# Side-chain swaps in a minibinder against an archaeal nucleotidyltransferase domain-containing protein

Target sequence: MLSDRLIQQLKRDSDVIAVFLFGSQVKGTARPYSDYDYCIITKTDITRKKRKELLSLSSKYVDMTVLSDLPPTIKFRVFKEGKPLFIKDKHYLRWVMIRTVKEYLDCKSMLERVARRVLA

Starting binder: MKLSEKELKKFKKLMEAFYSSFEDVKGEDGKFDPKKFLKKLESLPDEEAIDLIMGFLLFDKSQ

Co-folded model of the target and the binder:
Amino acid sequence: MLSDRLIQQLKRDSDVIAVFLFGSQVKGTARPYSDYDYCIITKTDITRKKRKELLSLSSKYVDMTVLSDLPPTIKFRVFKEGKPLFIKDKHYLRWVMIRTVKEYLDCKSMLERVARRVLA
Amino acid sequence: MKLSEKELKKFKKLMEAFYSSFEDVKGEDGKFDPKKFLKKLESLPDEEAIDLIMGFLLFDKSQ
Repeated sequence: MLSDRLIQQLKRDSDVIAVFLFGSQVKGTARPYSDYDYCIITKTDITRKKRKELLSLSSKYVDMTVLSDLPPTIKFRVFKEGKPLFIKDKHYLRWVMIRTVKEYLDCKSMLERVARRVLA
Repeated sequence: MKLSEKELKKFKKLMEAFYSSFEDVKGEDGKFDPKKFLKKLESLPDEEAIDLIMGFLLFDKSQ
């Protein structure tokens, strides 16, 4: 679990848009060495140094990842299965989420063309 | 799974937002139309777009 100090550090970081709790803690399937998975949603053009800094917050019990590093279906699951710790910029987040939904629906439509079903 | 009172209220709000908008995102076949959904999301204010996406995520069971 992220400490209050680290949460406040992320909140103060101008490149950080939002942070979600995700992975084994959400699904109830914990790994022995990584109890908490966090997904950091960042601005598009962060530096390599900034990206490395954010990832370095990982520890024995905390896995940090950046949303932009994830494949579309995993991005989608971060929003579906994850829980927001905080959101700093809802305008930016809404567009990230819209892009993620589009990528997911395009991918799903291609694979499920024949048997797709939508409950109404 | 146990949900807090606050989480239950949020869940209900998100589902209501999605269902109330469903007529706007149905295609000619009466089924969910992804293109209409995406267009609606792009036209909404930030809070409403986020809420509608969250409602969609709760509705979609294709995981």

All structures here are computed models, and every outcome is a prediction drawn from them, not a measurement.

## F32→L/D46→E

F32→L/D46→E greatly underperforms the starting binder, the first reference, in silico. Binder F32, in a loop, only grazes target L105, but D46 on helix 3 hydrogen-bonds to target H91 and forms a salt bridge with R94. Longer glutamate may misplace the charge, though the variant has no reliable pose to show it.

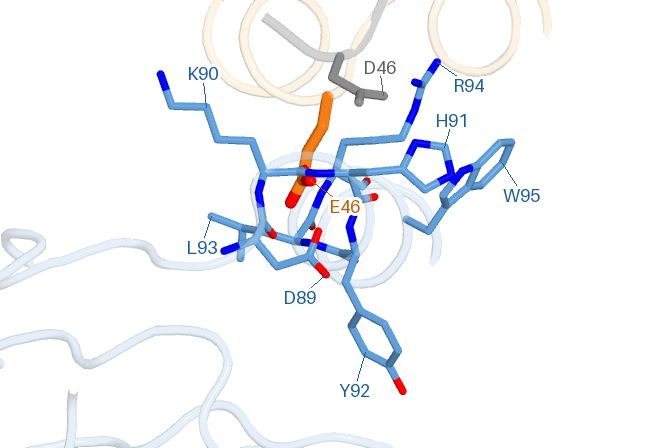
D46→E overlaid on the reference pose near K90, H91 and R94, with the old side chain gray, the new one orange and target residues blue. Here and below, any dashes link polar atoms that lie close in one sampled model; the text follows the consensus of the predictions, so the two can differ.

## F32→E/L44→Y/E47→Y

In silico, F32→E/L44→Y/E47→Y underperforms badly, and its placement is uncertain. The swaps put a charge near the target's hydrophobic L105, enlarge a loop residue whose backbone hydrogen-bonds to target R94, and remove the acid paired with target K90. Any could be responsible.

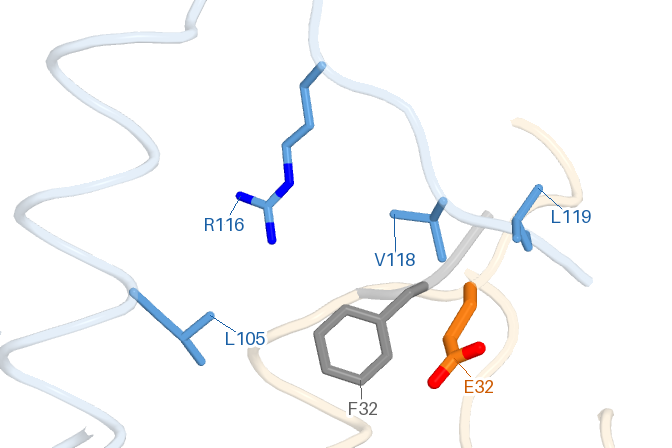
F32→E overlaid on the reference pose near target L105 and R116.

## F32→Y/I53→Q

F32→Y/I53→Q also underperforms by a wide margin, with no dependable pose. In the reference, I53 on helix 3 rests against target M97, I98 and V101. A polar amide probably suits this greasy patch poorly, although the added hydroxyl at 32 may contribute.

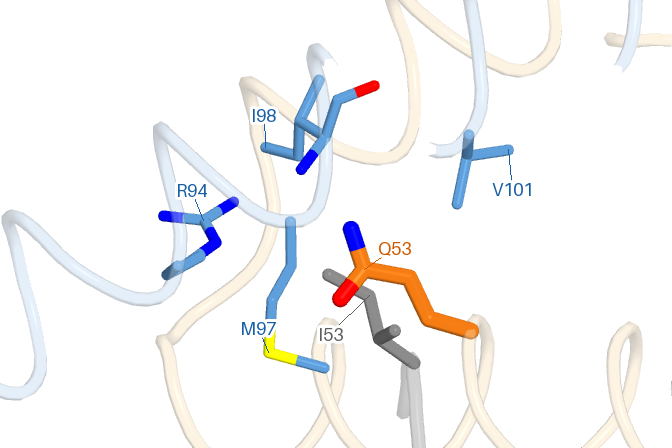
I53→Q beside target M97, I98 and V101.

## A49→V/L57→E

With A49→V/L57→E, the binder severely underperforms in silico and finds no convincing placement. Both swaps lie on helix 3, where A49 brushes target R94 and L57 meets F76, F79 and K80. Burying a carboxylate against phenylalanines is plausibly costly.

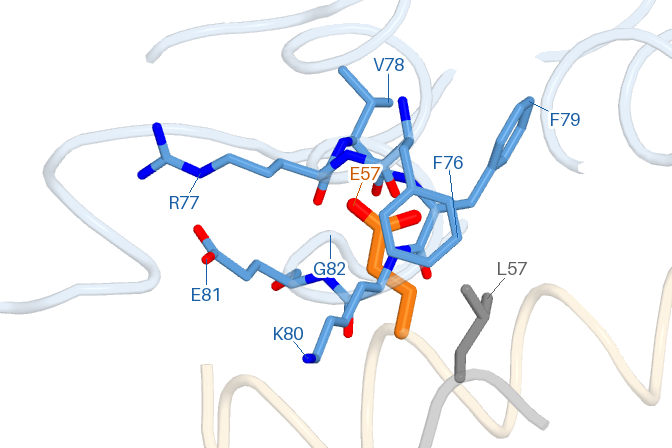
L57→E overlaid on the reference pose near target F76, F79 and K80.

## F32→Y/L44→E

The pair F32→Y/L44→E underperforms heavily, leaving the pose unresolved. Glutamate could still supply L44's backbone hydrogen bond to target R94, so the known contacts offer little explanation. F32 is never swapped alone, and its role stays open.

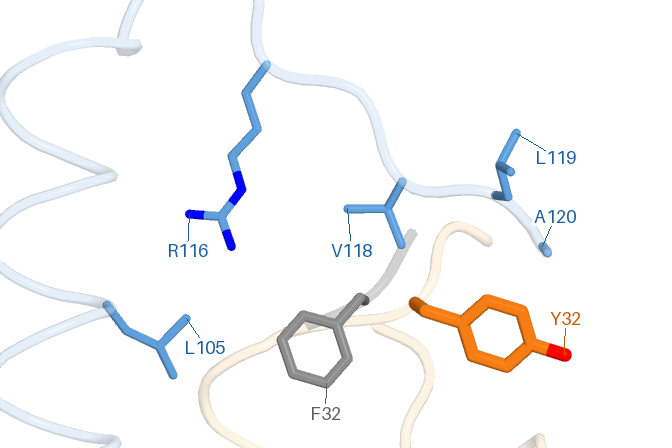
F32→Y overlaid on the reference pose near target L105 and R116.

## E7→K/E42→F

E7→K/E42→F markedly underperforms in silico, again without a trustworthy pose. Lysine on helix 1 would face like charge where E7 pairs with target K83. On helix 2, phenylalanine may be too bulky for the place E42 occupies against target W95.

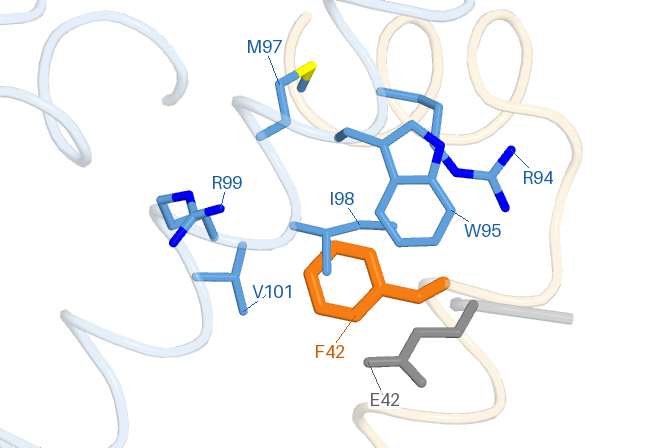
E42→F overlaid on the reference pose near target R94, W95 and I98.

## A17→I/A49→S

A17→I/A49→S outperforms the reference in silico and replaces it. Serine's small hydroxyl turns a glancing contact with target R94 into packing and a hydrogen bond. Binder E42 gains a backbone hydrogen bond to R94 and contact with I98, while D46 loses target K90. Better anchoring of R94 is the likely benefit, though I17, on helix 1 without steady target contact, could help indirectly.

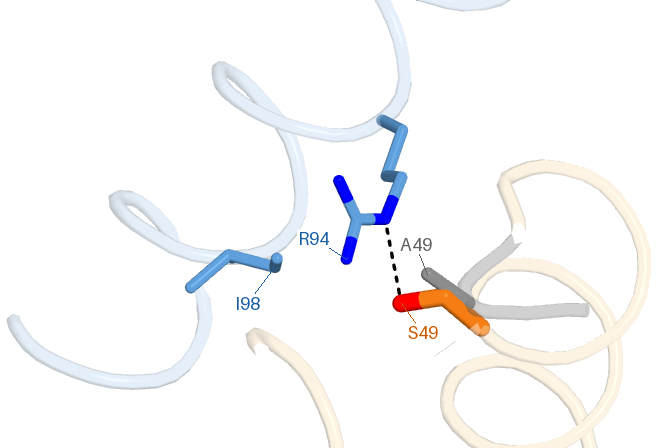
A49→S beside target R94 and I98.

## L41→I/L57→V

The variant L41→I/L57→V underperforms sharply. On helix 2, I41 preserves leucine's contacts with target R94 and I98, but shorter V57 no longer reaches F79. Binder E42 and I50 lose target W95 and K90 respectively, while M54 gains M97. Looser packing may be the cost, but neither swap is isolated.

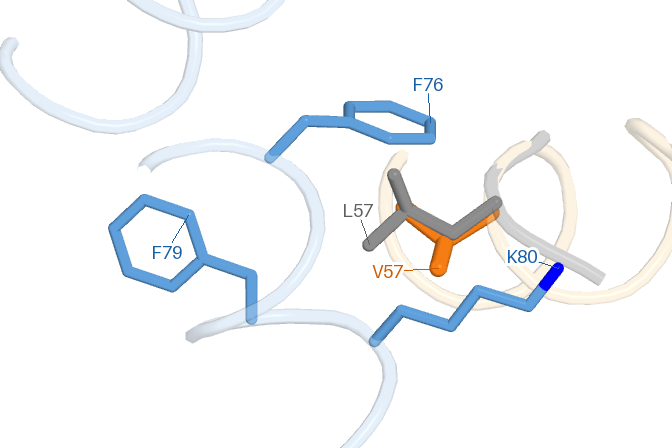
L57→V beside target F76, F79 and K80.

## E42→Q/P45→Q/L57→F

In silico, E42→Q/P45→Q/L57→F underperforms drastically and yields no credible pose. The swaps neutralize an acid beside target W95, remove a loop-stiffening proline near R94, and bring a ring up against F76 and F79. Crowding at 57 is one possible cause.

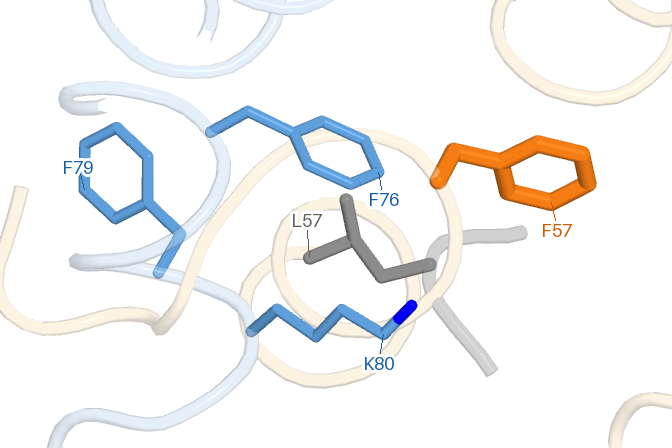
L57→F overlaid on the reference pose near target F76, F79 and K80.

## I50→W/D60→G

I50→W/D60→G greatly underperforms, with its placement in doubt. Tryptophan may not fit where I50 nestles among target K90, R94 and M97. Glycine, which tends to destabilize helices, gives up D60's hydrogen bond to target Y104 and salt bridge with K108.

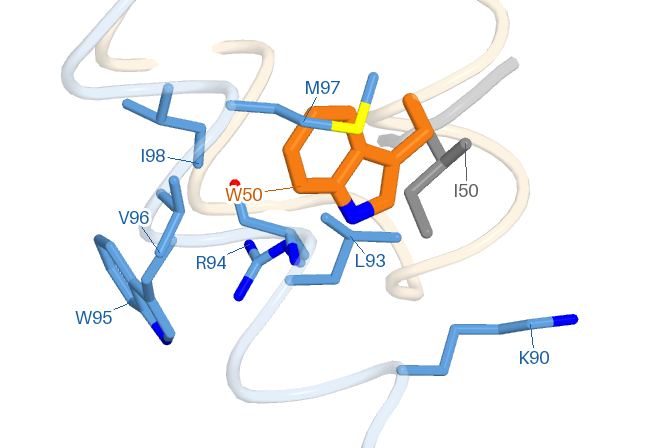
I50→W overlaid on the reference pose near target K90, R94 and M97.

## L38→D/F56→Y

The binder carrying L38→D/F56→Y underperforms steeply in silico and has no settled pose. L38 on helix 2 lies against target K102, while F56 on helix 3 contacts F76, V101, Y104 and L105. Both swaps add polarity where nonpolar packing seems to matter, even beside a lysine.

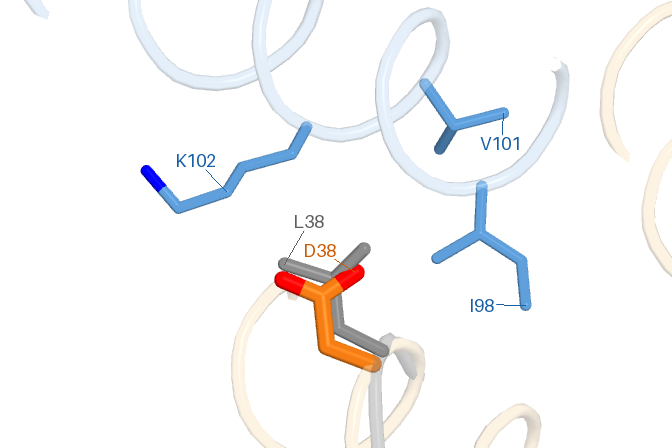
L38→D overlaid on the reference pose near target I98, V101 and K102.

## M1→P/L57→I

M1→P/L57→I outperforms in silico and becomes the reference. Isoleucine keeps leucine's contacts with target F76, F79 and K80, and the terminal residue has no lasting contact before or after. Different branching may fit more snugly, but the contacts do not explain the gain.

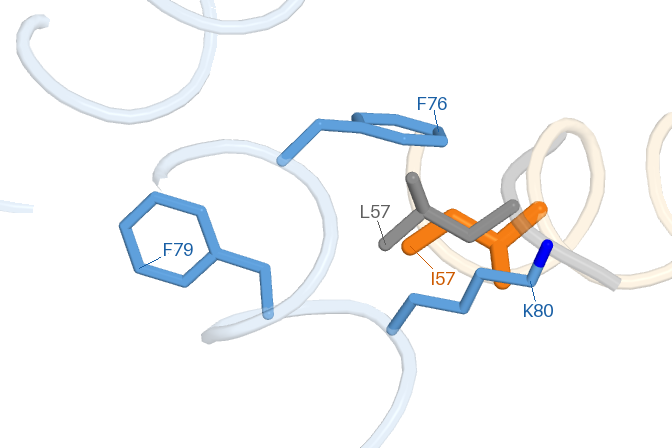
L57→I beside target F76, F79 and K80.

## E47→A/F56→Y

By a large margin, E47→A/F56→Y underperforms. Alanine forfeits the salt bridge with target K90, and Y56 holds F76 and L105 but loses Y104. Both variants containing Y56 fare poorly, suggesting an unwelcome hydroxyl, though each carries another plausible cause.

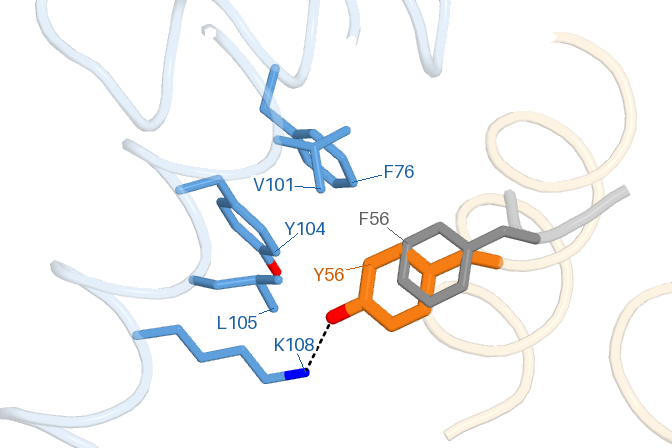
F56→Y beside target F76, Y104 and L105.

## F11→N/L38→I

F11→N/L38→I outperforms the reference in silico, and both swaps carry forward. I38 touches target V101 as well as K102. Binder F56 also picks up V101, and D60 forms a salt bridge with target K80. Fuller coverage of V101 may explain the result, although N11 on helix 1, without steady target contact, cannot be excluded.

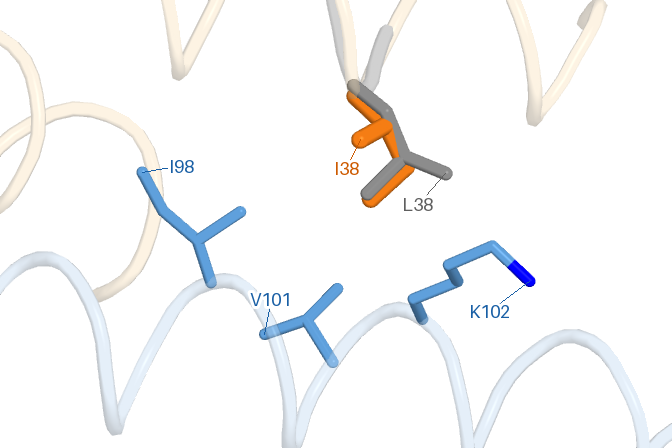
L38→I beside target I98, V101 and K102, with the old binder overlaid on the new pose.

## S20→G/D60→E/K61→F

The triple swap S20→G/D60→E/K61→F outperforms in silico, becoming the new reference. Where K61 met target K80, a like charge, F61 lies against T73, F76 and Y104. E60 keeps the hydrogen bond to Y104 and trades K80 for K108 as its salt-bridge partner. Binder L41 gains target V101, and M54 gains F79 and K80, while position 20 stays off the interface. The added aromatic packing probably helps, but its share is unknown.

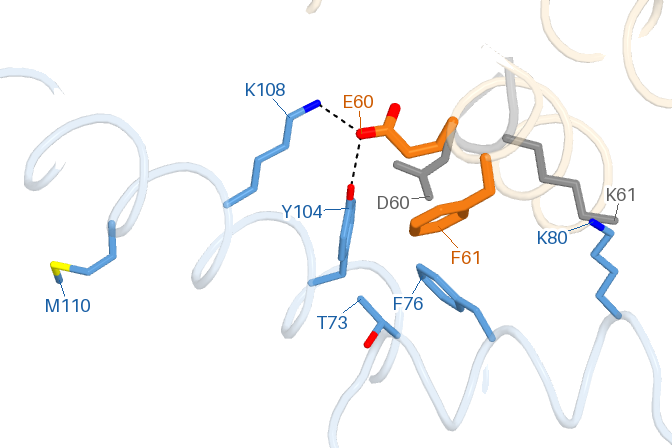
D60→E/K61→F beside target T73, F76, K80, Y104 and K108.

## I38→V/I57→V/F61→M

I38→V/I57→V/F61→M roughly matches the reference in silico and is not kept. V38 only skims target I98, K102 and L105, V57 retains just F76, and flexible M61 lies along F76, R77 and K80. The thinner packing costs surprisingly little, so losing F79 at position 57 is not always damaging.

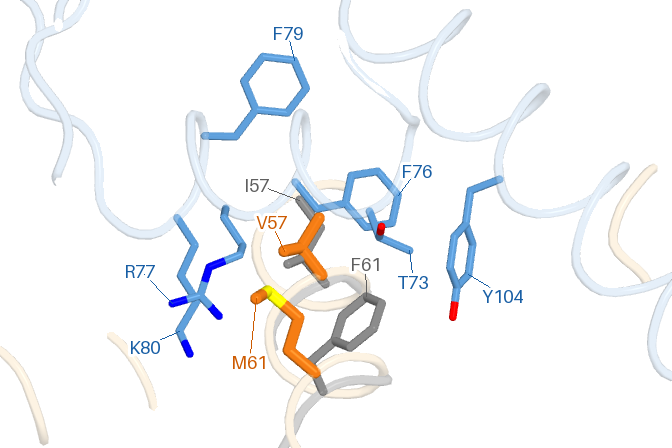
F61→M/I57→V beside target F76, R77, F79 and K80.

## K12→E/E16→A

K12→E/E16→A performs about level with the reference, which stays. Neither helix 1 position holds a steady target contact before or after, consistent with the small effect, although binder F61 slips off target Y104.

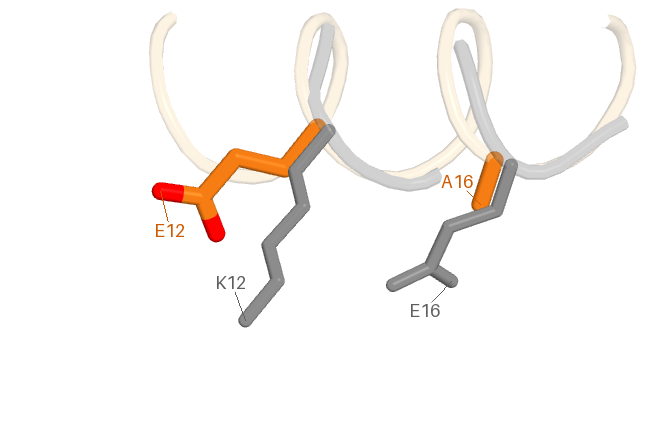
K12→E/E16→A, with no target residue close enough to draw.

## The final design

The best design carries M1→P/F11→N/A17→I/S20→G/L38→I/A49→S/L57→I/D60→E/K61→F. It far outperforms the starting binder in silico, with a confidently predicted interface.

Final sequence: PKLSEKELKKNKKLMEIFYGSFEDVKGEDGKFDPKKFIKKLESLPDEESIDLIMGFILFEFSQ

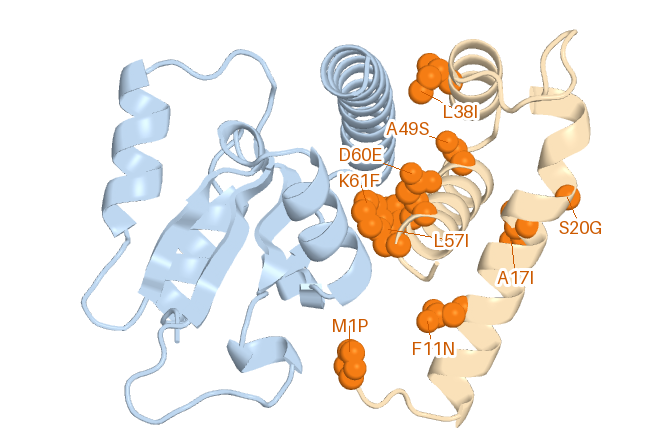
The final complex, with the target pale blue, the binder pale orange and side chains changed from the start as orange spheres.

## What the target wants

The predictions favor a hydrophobic center built from binder helices 2 and 3. Aliphatic I38, L41, I50 and I53 cover target M97, I98, V101 and K102. F56, I57 and F61 gather around target F76, with the phenylalanines also reaching Y104. Position 57 does best with a medium-sized aliphatic side chain.

Around this center, they favor polar partners for the target's basic residues. Target R94 engages the binder backbone at 41, 42 and 44, a small hydroxyl at 49 and aspartate at 46. Glutamates at 47 and 60 pair with target K90 and K108.

The changes to avoid are added polarity at binder positions 38, 53, 56 and 57, bulky rings at 42, 50 and 57, and loss of the acids at 47 and 60. Because every variant combines swaps, these preferences remain inferences.